The target was a CheW-like domain-containing protein from Acidiferrobacter. Its binding site lay mostly on strands and loops, combining hydrophobic side chains, accessible backbone groups and a few charged residues.

Target sequence: MTDLRHYLQLRFAGQVFLMPNLPDILVEPRENMQVERKGRAAAERTVQGVSWLAYALGPDWAPLPESGWTRAVFLGIHAARPVGLLVDDLHLLPAGDLRVAPFTPLGPAPVPGRHLFPGAAVGQNGLTLVLAIDAVASYLRALGGDHGLGQ

Starting sequence of the 80-residue minibinder: MSKKVRFEVPENTIKGYPKGLIAVVEAIPAGLKLATIYDKDGKIVLKNILAIIVEGRVYIVDDENKIIVEVPLSDAEVSN

The predicted pose of the binder on its target:
Amino acid sequence: MTDLRHYLQLRFAGQVFLMPNLPDILVEPRENMQVERKGRAAAERTVQGVSWLAYALGPDWAPLPESGWTRAVFLGIHAARPVGLLVDDLHLLPAGDLRVAPFTPLGPAPVPGRHLFPGAAVGQNGLTLVLAIDAVASYLRALGGDHGLGQ
Amino acid sequence: MSKKVRFEVPENTIKGYPKGLIAVVEAIPAGLKLATIYDKDGKIVLKNILAIIVEGRVYIVDDENKIIVEVPLSDAEVSN
């Protein structure tokens, strides 16, 4: 059972990120994935005849054909188009006080309402970006050739 | 996305470069902010380093999210 106060700590794209551990997230180990490039996706999982595509990201968040990923983090598993983020490592953090400072945008989002990072968790000697799950899912879907970084 | 944040890196922050480093922070299309650090001659010292702007400060962090540069945003030049 997922505690709504818990965060997942993810390593991908050369960095560490946080995201809320929500019920519509499914984590799969690499051994449960079909590791074969499909367009920009580096892996997929077939669920009840539907292909769930998963993407590895480089430091600039561009898709990579492969990486040292060990897990797929699927987002929106109860929605029409689940999509996966391939991560090098994943930890469920214990419930606790996580201070999140709101992000200062440099300018407008590339698409209205699509800022990927609502804020940063402030630690003793570090800062970790917090992911907006719906925005990340939309970003990953757009890599698959959806027509819509704006939709 | 059109804005750049430019500032002088505090002295003795990066080994081998006691002063004169300039950081330029830009958003890339994903909305992530990346810094490029230049030496006094305009040569790139570091590139594609994560920058985070929160609570009126600009941070540059390493690949373990440890803060390596921290300056007030008020010390930076923000330009299009």
């Amino acid at each position: 059972m997922t505690d709504l106060r818990h965060y997942l700590q993810l390593r991908f794209a050369g960095q560490v990120f946080l995201m809320p551990n929500l019920p519509d997230i499914l984590v799969e180990p690499r051994e449960n994935m079909q590791v074969e490039r499909k367009g920009r996706a580096a892996a997929e999982r077939t669920v009840q005849g539907v292909s769930w595509l998963a993407y590895a990201l480089g430091p600039d968040w561009a898709p990579l054909p492969e990486s040292g990923w060990t897990r797929a983090v699927f987002l929106g598993i109860h929605a029409a188009r689940p999509v996966g983020l391939l991560v090098d490592d994943l930890h469920l953090l214990p419930a606790g006080d996580l201070r999140v400072a709101p992000f200062t945008p440099l300018g407008p989002a590339p698409v209205p309402g699509r800022h990927l990072f609502p804020g940063a968790a402030v630690g003793q000697n570090g800062l970790t970006l917090v992911l907006a799950i719906d925005a990340v899912a939309s970003y990953l879907r757009a890599l698959g050739g959806d027509h819509g970084l704006g939709q | 996305m059109s804005k750049k944040v430019r500032f002088e890196v505090p002295e003795n922050t990066i080994k081998g470069y006691p002063k004169g480093l300039i950081a330029v922070v830009e958003a890339i299309p994903a909305g992530l902010k990346l810094a490029t650090i230049y030496d006094k001659d305009g040569k790139i010292v570091l590139k594609n380093i994560l920058a985070i702007i929160v609570e009126g400060r600009v941070y540059i962090v390493d690949d373990e999210n440890k803060i390596i540069v921290e300056v007030p945003l008020s010390d930076a030049e923000v330009s299009n």

All structures and effects on binding were computed rather than measured.

In the starting model, binder strand 4 placed Leu50, Ile52 and Val54 against a target surface that included Ala101, Phe103, Leu127 and Leu129. Binder Ile53 formed a backbone hydrogen bond with target Thr104 and joined binder Val5 and Lys33 around target Leu106. The binder loop from Asp62 to Ile67 made polar contacts with target Arg11, Gln15, Val16, Asn125 and Leu127. Each trial was made from the best design so far and compared with it.

In trial 1, Pro29Tyr/Lys33Met/Asn65Leu greatly weakened predicted affinity. Tyr29 hydrogen-bonded to target Tyr139 and Met33 reached target Phe103, but binder Ile28 and Ala30 lost their earlier packing. Leu65 touched target Val16 and Thr128 without the asparagine's hydrogen bonds to Gln15, Val16 and Leu127. The added packing may not have repaid these losses, although no mutation was isolated.

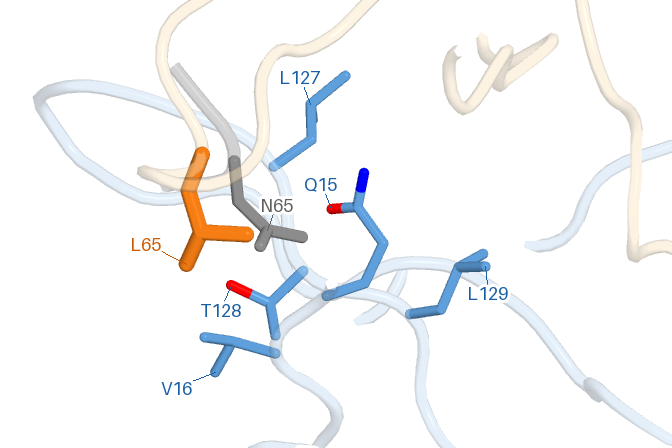
Asn65Leu is shown beside target Gln15, Val16, Leu127 and Thr128, with the old side chain gray, the new one orange and target residues blue. Each close-up shows one of several predicted models, with close polar atoms joined by dashes; the text follows the consensus of the predictions, so the two can differ.

With Asp62His, in trial 2, the binder was expected to bind far less avidly. Asp62 had hydrogen-bonded through its backbone to target Gln15, whereas histidine made no lasting contact. Binder Asp63 also lost its bond to target Arg11, and binder Asn65 its bond to Gln15, suggesting that the aspartate helped hold the loop in shape.

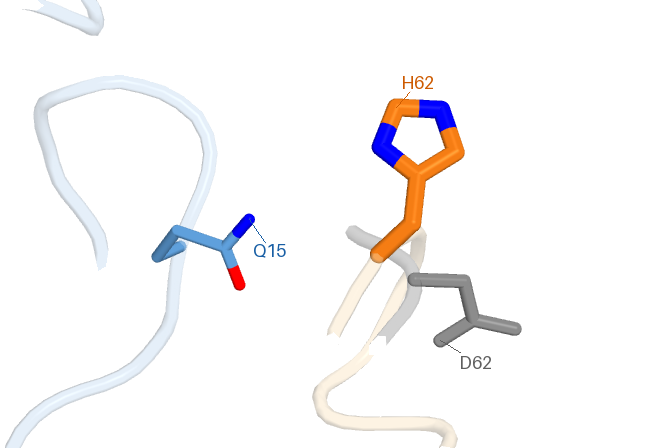
Asp62His is shown with target Gln15.

With Lys3Arg in place, in trial 3, the modelled binder outperformed the starting design and became the best design so far. Arginine packed against target Leu106, which lysine had only grazed, perhaps because of its longer reach and broad, flat tip. Elsewhere, binder Ile52 reached target Ala120, and the backbone of binder Glu55 and Gly56 bonded to target Thr104.

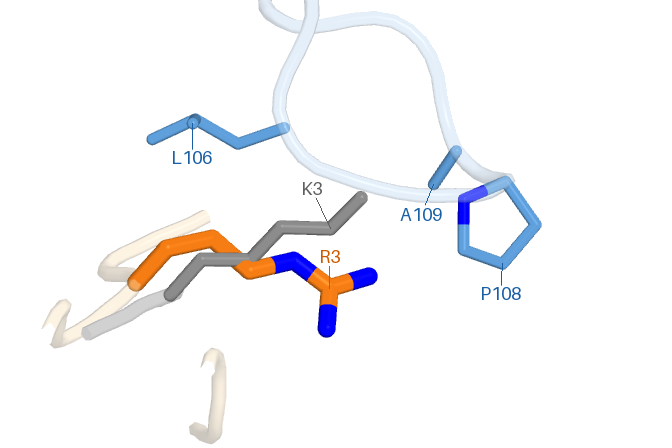
Lys3Arg is shown with target Leu106, Pro108 and Ala109.

As a result of Pro29Ser/Ala30Asn/Val54Asp, in trial 4, much predicted affinity was lost. The binder could not be placed reliably, so its new contacts were unknown. Previously, Ala30 had rested on target Leu116 and Val54 on target Ala101 and Phe103. Such nonpolar surroundings would probably suit a charged aspartate poorly.

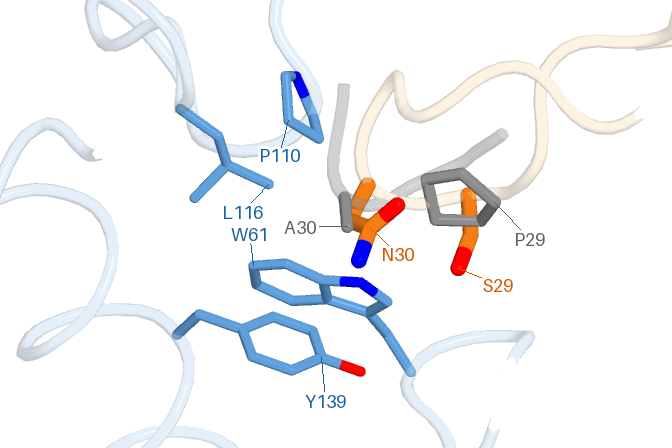
Ala30Asn and Pro29Ser are shown with target Trp61, Pro110, Leu116 and Tyr139.

In trial 5, Arg3Lys/Val54Ala/Ile67Val sharply reduced computed affinity and again left the binding geometry uncertain. The set undid the favorable arginine substitution and shortened side chains that had met target Ala101 and Phe103 (Val54) and target Asn125 and Gly126 (Ile67). Their shares of the loss could not be separated.

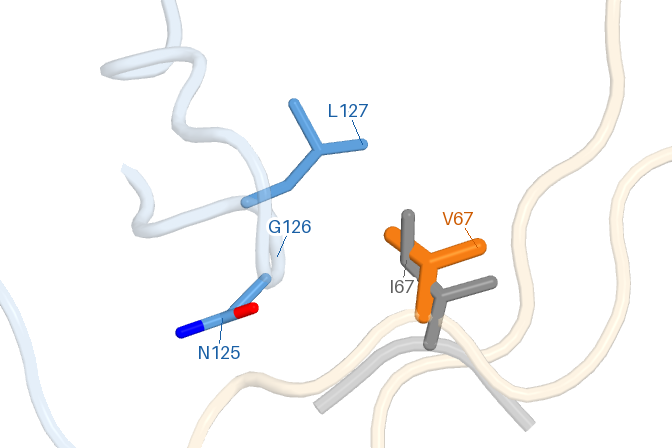
Ile67Val is shown with target Asn125, Gly126 and Leu127.

With Ile44Thr/Ile53Thr/Glu64Lys, in trial 6, binding was predicted to be much weaker. Position 44 stayed off the interface, and Thr53 kept the backbone pairing with target Thr104 while adding a side-chain hydrogen bond to it. Lys64, however, replaced a salt bridge to target Arg11 with a like charge that hardly reached it, a plausible source of the decline.

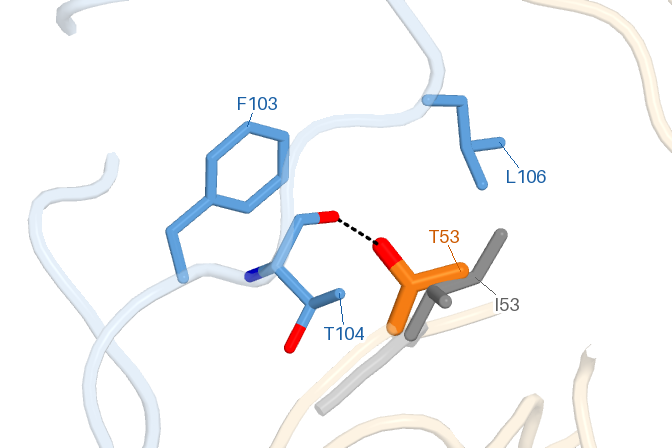
Ile53Thr is shown with target Phe103, Thr104 and Leu106.

With Arg3Tyr/Ile52Leu/Glu55Lys in place, in trial 7, the modelled binder fell far short of the best design so far. No dependable arrangement of the complex emerged. Reversing the charge of Glu55 presumably removed its salt bridge to target Arg99, while the other mutations may have disturbed packing on target Leu106, Ala120, Leu127 and Leu129.

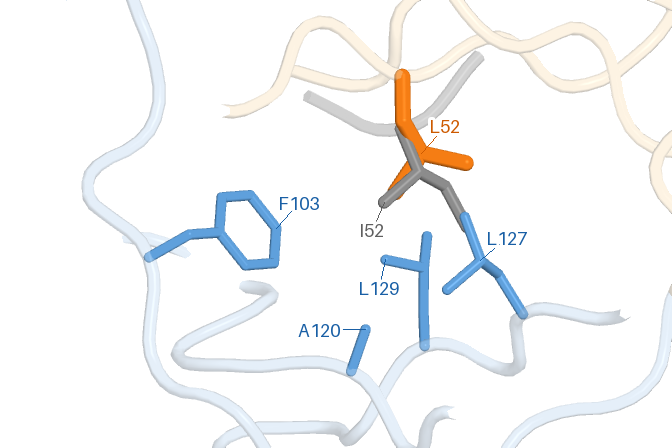
Ile52Leu is shown with target Phe103, Ala120, Leu127 and Leu129.

As a result of Arg3Pro, in trial 8, predicted affinity fell. Proline still lay against target Leu106, and binder Lys33 gained packing there, so the contacts did not explain the loss. Proline's restricted backbone and lack of an amide hydrogen were possible causes.

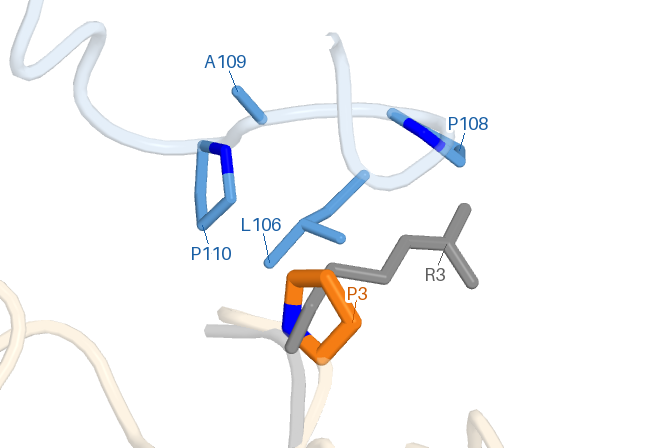
Arg3Pro is shown with target Leu106, Pro108, Ala109 and Pro110.

In trial 9, Phe7Leu/Lys15Glu/Glu64Asp weakened computed affinity. Asp64 preserved the salt bridge to target Arg11, and positions 7 and 15 had no persistent target contact before or after. The interface therefore offered no clear explanation, though effects on the binder's own fold were possible.

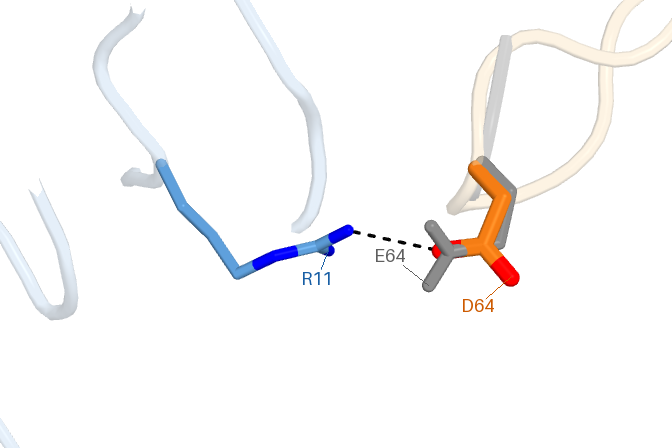
Glu64Asp is shown with target Arg11.

With Lys33Leu/Glu64Asp/Ile67Val, in trial 10, the binder was predicted to bind far more avidly, and all three mutations were carried forward with Arg3. Lys33 had only brushed target Leu106, whereas leucine packed against both Phe103 and Leu106, a good match for their nonpolar side chains. Asp64 retained the bridge to target Arg11, and Val67 kept its backbone bond to target Asn125 while shifting its packing toward Leu127. Target Leu106 also gained a backbone bond with binder Arg3 and packing from binder Ala27, although some packing was lost elsewhere. Leu33 was a likely contributor, since the other two mutations had appeared in losing sets, but it was not tested alone.

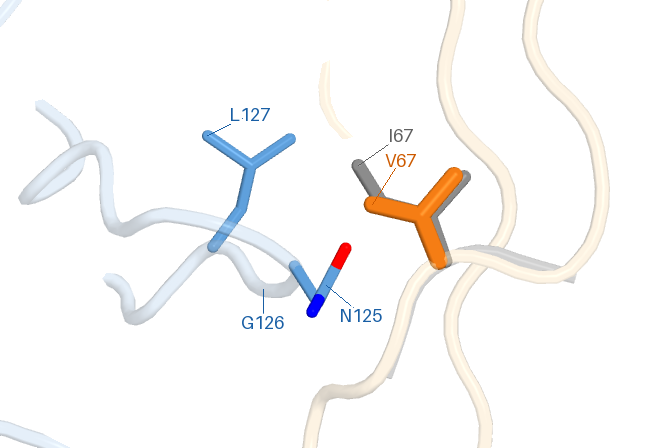
Ile67Val is shown with target Asn125, Gly126 and Leu127.

With Asn48Arg/Arg57Lys/Ser79Thr in place, in trial 11, the modelled binder roughly matched the best design so far, and the set was not kept. None of the original residues had steadily engaged the target. Arg48 made only glancing contact with target Asp60, without forming a salt bridge.

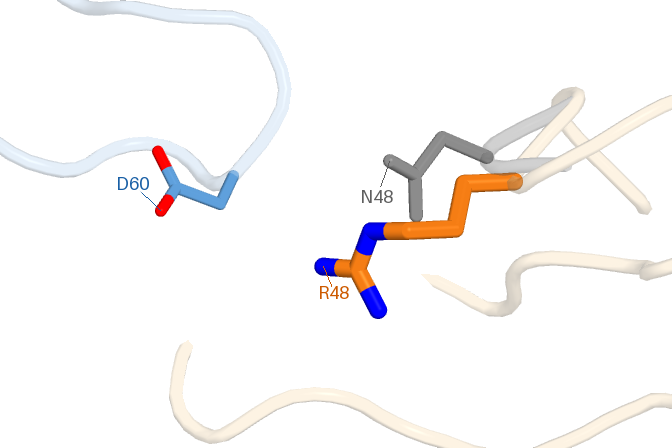
Asn48Arg is shown with target Asp60.

As a result of Leu33Tyr/Leu50Thr/Asn65Gly, in trial 12, predicted affinity declined. Tyr33 kept the leucine's packing partners and added hydrogen bonds to the target backbone at Thr104 and Leu106. Thr50 bonded to target Gln15 but no longer covered Leu129. Gly65 retained backbone pairing with target Leu127 but lacked the asparagine's side-chain contacts with Val16 and Leu127. The new hydrogen bonds apparently did not offset these losses.

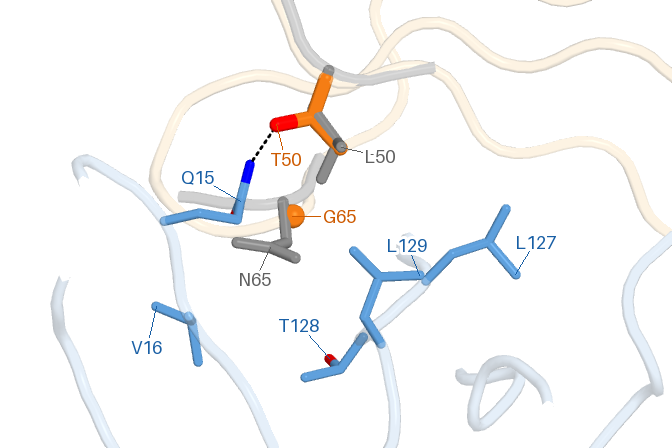
Asn65Gly and Leu50Thr are shown with target Gln15, Val16, Leu127 and Leu129.

In trial 13, Arg3Phe/Ala27Leu/Tyr59Leu greatly lowered computed affinity. Phe3 lay against target Leu106 but lacked the arginine's backbone bond, Leu27 scarcely met Leu106, and Leu59 lost most of the tyrosine's contact with target Leu127. Binder Ile53 also came unpaired from target Thr104. The larger side chains may have crowded the Leu106 loop out of position.

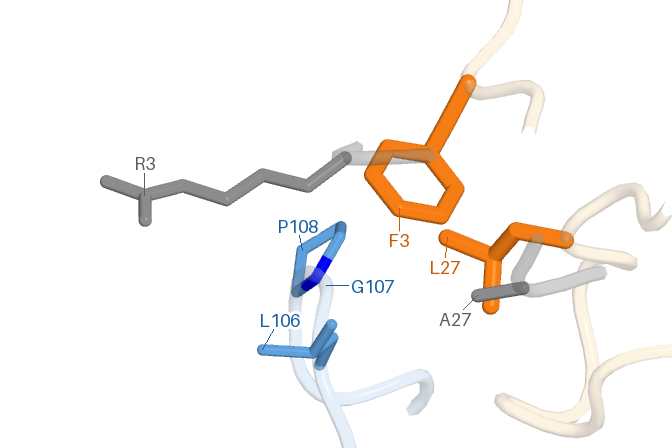
Ala27Leu and Arg3Phe are shown with target Leu106, Gly107 and Pro108.

With Leu33Gln/Val54Ser/Asp63Asn, in trial 14, the binder was expected to bind about as before, and the set was not adopted. Gln33 still packed against target Phe103 and Leu106 and also bonded to the Thr104 backbone. Ser54 exchanged packing on target Ala101 and Leu127 for a hydrogen bond to the Pro102 backbone, and Asn63 kept the backbone bond to target Arg11. Neutral polar residues thus seemed tolerable here when they found hydrogen-bond partners.

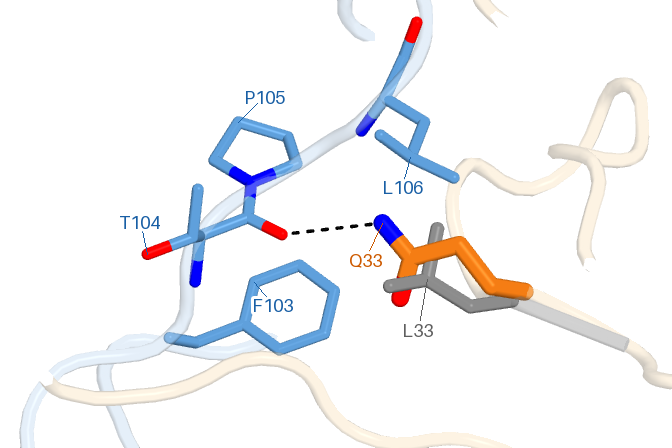
Leu33Gln is shown with target Phe103, Thr104, Pro105 and Leu106.

With Lys43Asn in place, in trial 15, the modelled binder was about level with the best design so far, which was retained. Neither residue at this loop position made sustained contact with the target.

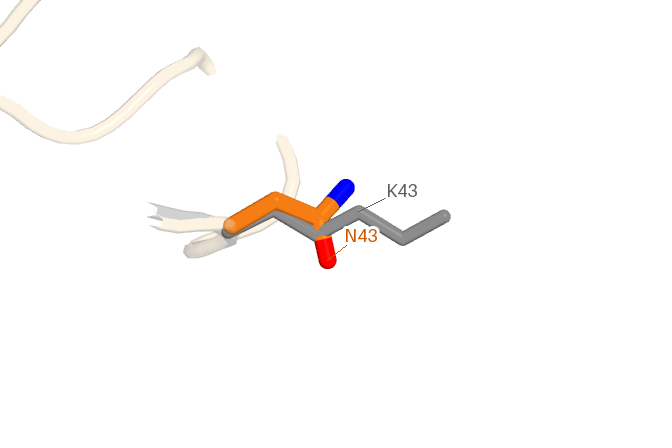
Lys43Asn is shown with no target residue close enough to draw.

As a result of Ser79Thr, in trial 16, predicted affinity was neither appreciably gained nor lost, and serine was kept. This strand 7 position stayed away from the target, as it had in trial 11.

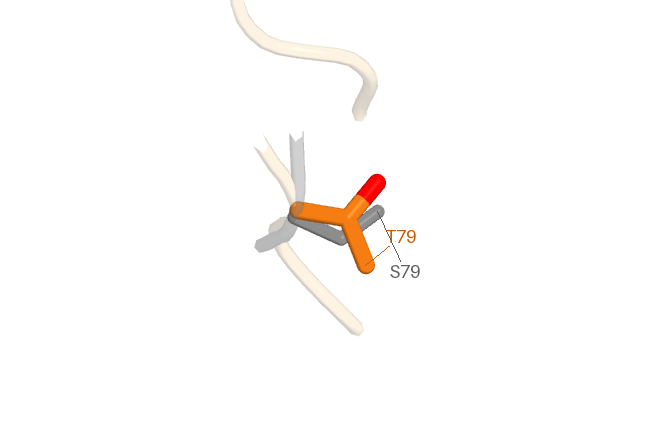
Ser79Thr is shown with no target residue near enough to include.

In trial 17, Glu26Phe left computed affinity essentially unchanged and was not carried forward. Both residues at this strand 2 position only skimmed target Leu106, so the added hydrophobic surface apparently found little to pack against.

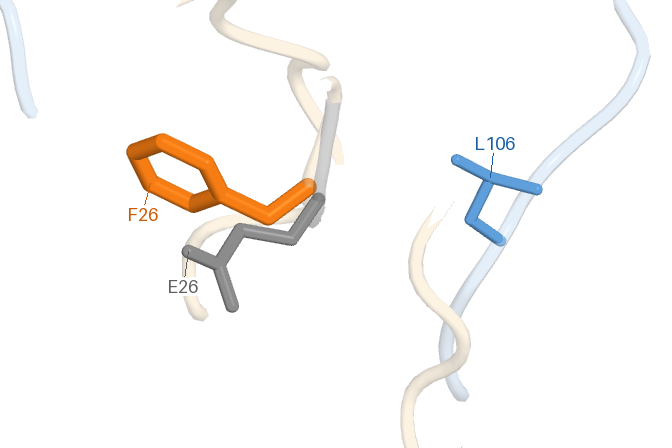
Glu26Phe is shown with target Leu106.

With Ile53Leu/Val54Asp/Asp63Asn, in trial 18, the binder was predicted to bind far less tightly. Asn63 preserved its bond to target Arg11, but Leu53 lost backbone pairing with target Thr104, and Asp54 left target Ala101 and Leu127. Binder Arg3, Val5 and Ala27 also lost their hold on target Leu106. The cost of burying a charge, the altered branching at position 53, or both may have displaced strand 4.

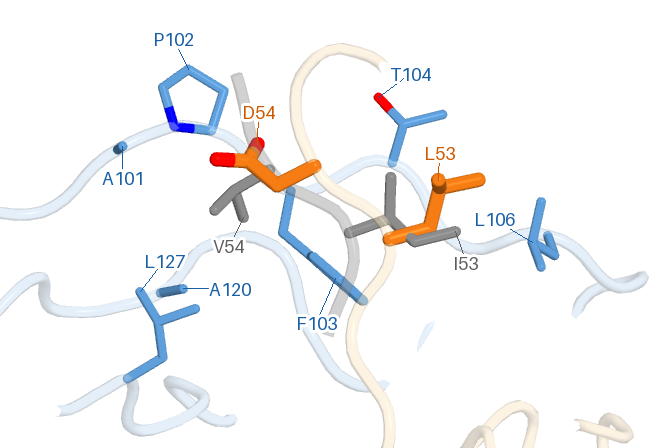
Ile53Leu and Val54Asp are shown with target Ala101, Phe103, Thr104, Leu106 and Leu127.

The best design overall came from trial 10 and carried Lys3Arg/Lys33Leu/Glu64Asp/Ile67Val. Its predicted binding was far better than that of the starting design, and its interface was modelled with confidence.

Final sequence: MSRKVRFEVPENTIKGYPKGLIAVVEAIPAGLLLATIYDKDGKIVLKNILAIIVEGRVYIVDDDNKVIVEVPLSDAEVSN

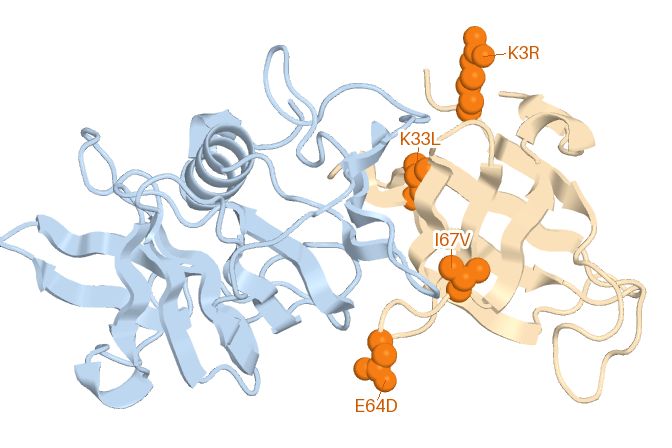
The final complex is shown with the target pale blue, the binder pale orange and the side chains that differ from the start as orange spheres.

Taken together, the predictions favored a binder that enclosed target Leu106 and paired with the nearby backbone. Binder Val5, Ala27, Leu33 and Ile53 supplied the packing, while Arg3 and Ile53 supplied backbone bonds. Arginine did better than lysine or proline at position 3, and position 33 appeared to suit an uncharged side chain reaching both target Phe103 and Leu106. Hydrophobic side chains at binder positions 50, 52, 54 and 59 covered the patch formed by target Leu127 and Leu129, although serine was tolerated at 54 in one combination.

Around that core, the predictions favored acidic residues at binder positions 55 and 64, facing target Arg99 and Arg11. They also favored a binder loop with Asp62, with Asn65 hydrogen-bonding to the target backbone, and with a branched hydrophobic residue at 67 paired to target Asn125. They argued directly against histidine at 62 and proline at 3. On the weaker evidence of combined mutations, they also argued against lysine at 55 or 64, aspartate at 54, replacement of Asn65 and added bulk at 27. Mutations at positions that remained out of firm contact with the target brought no predicted gain.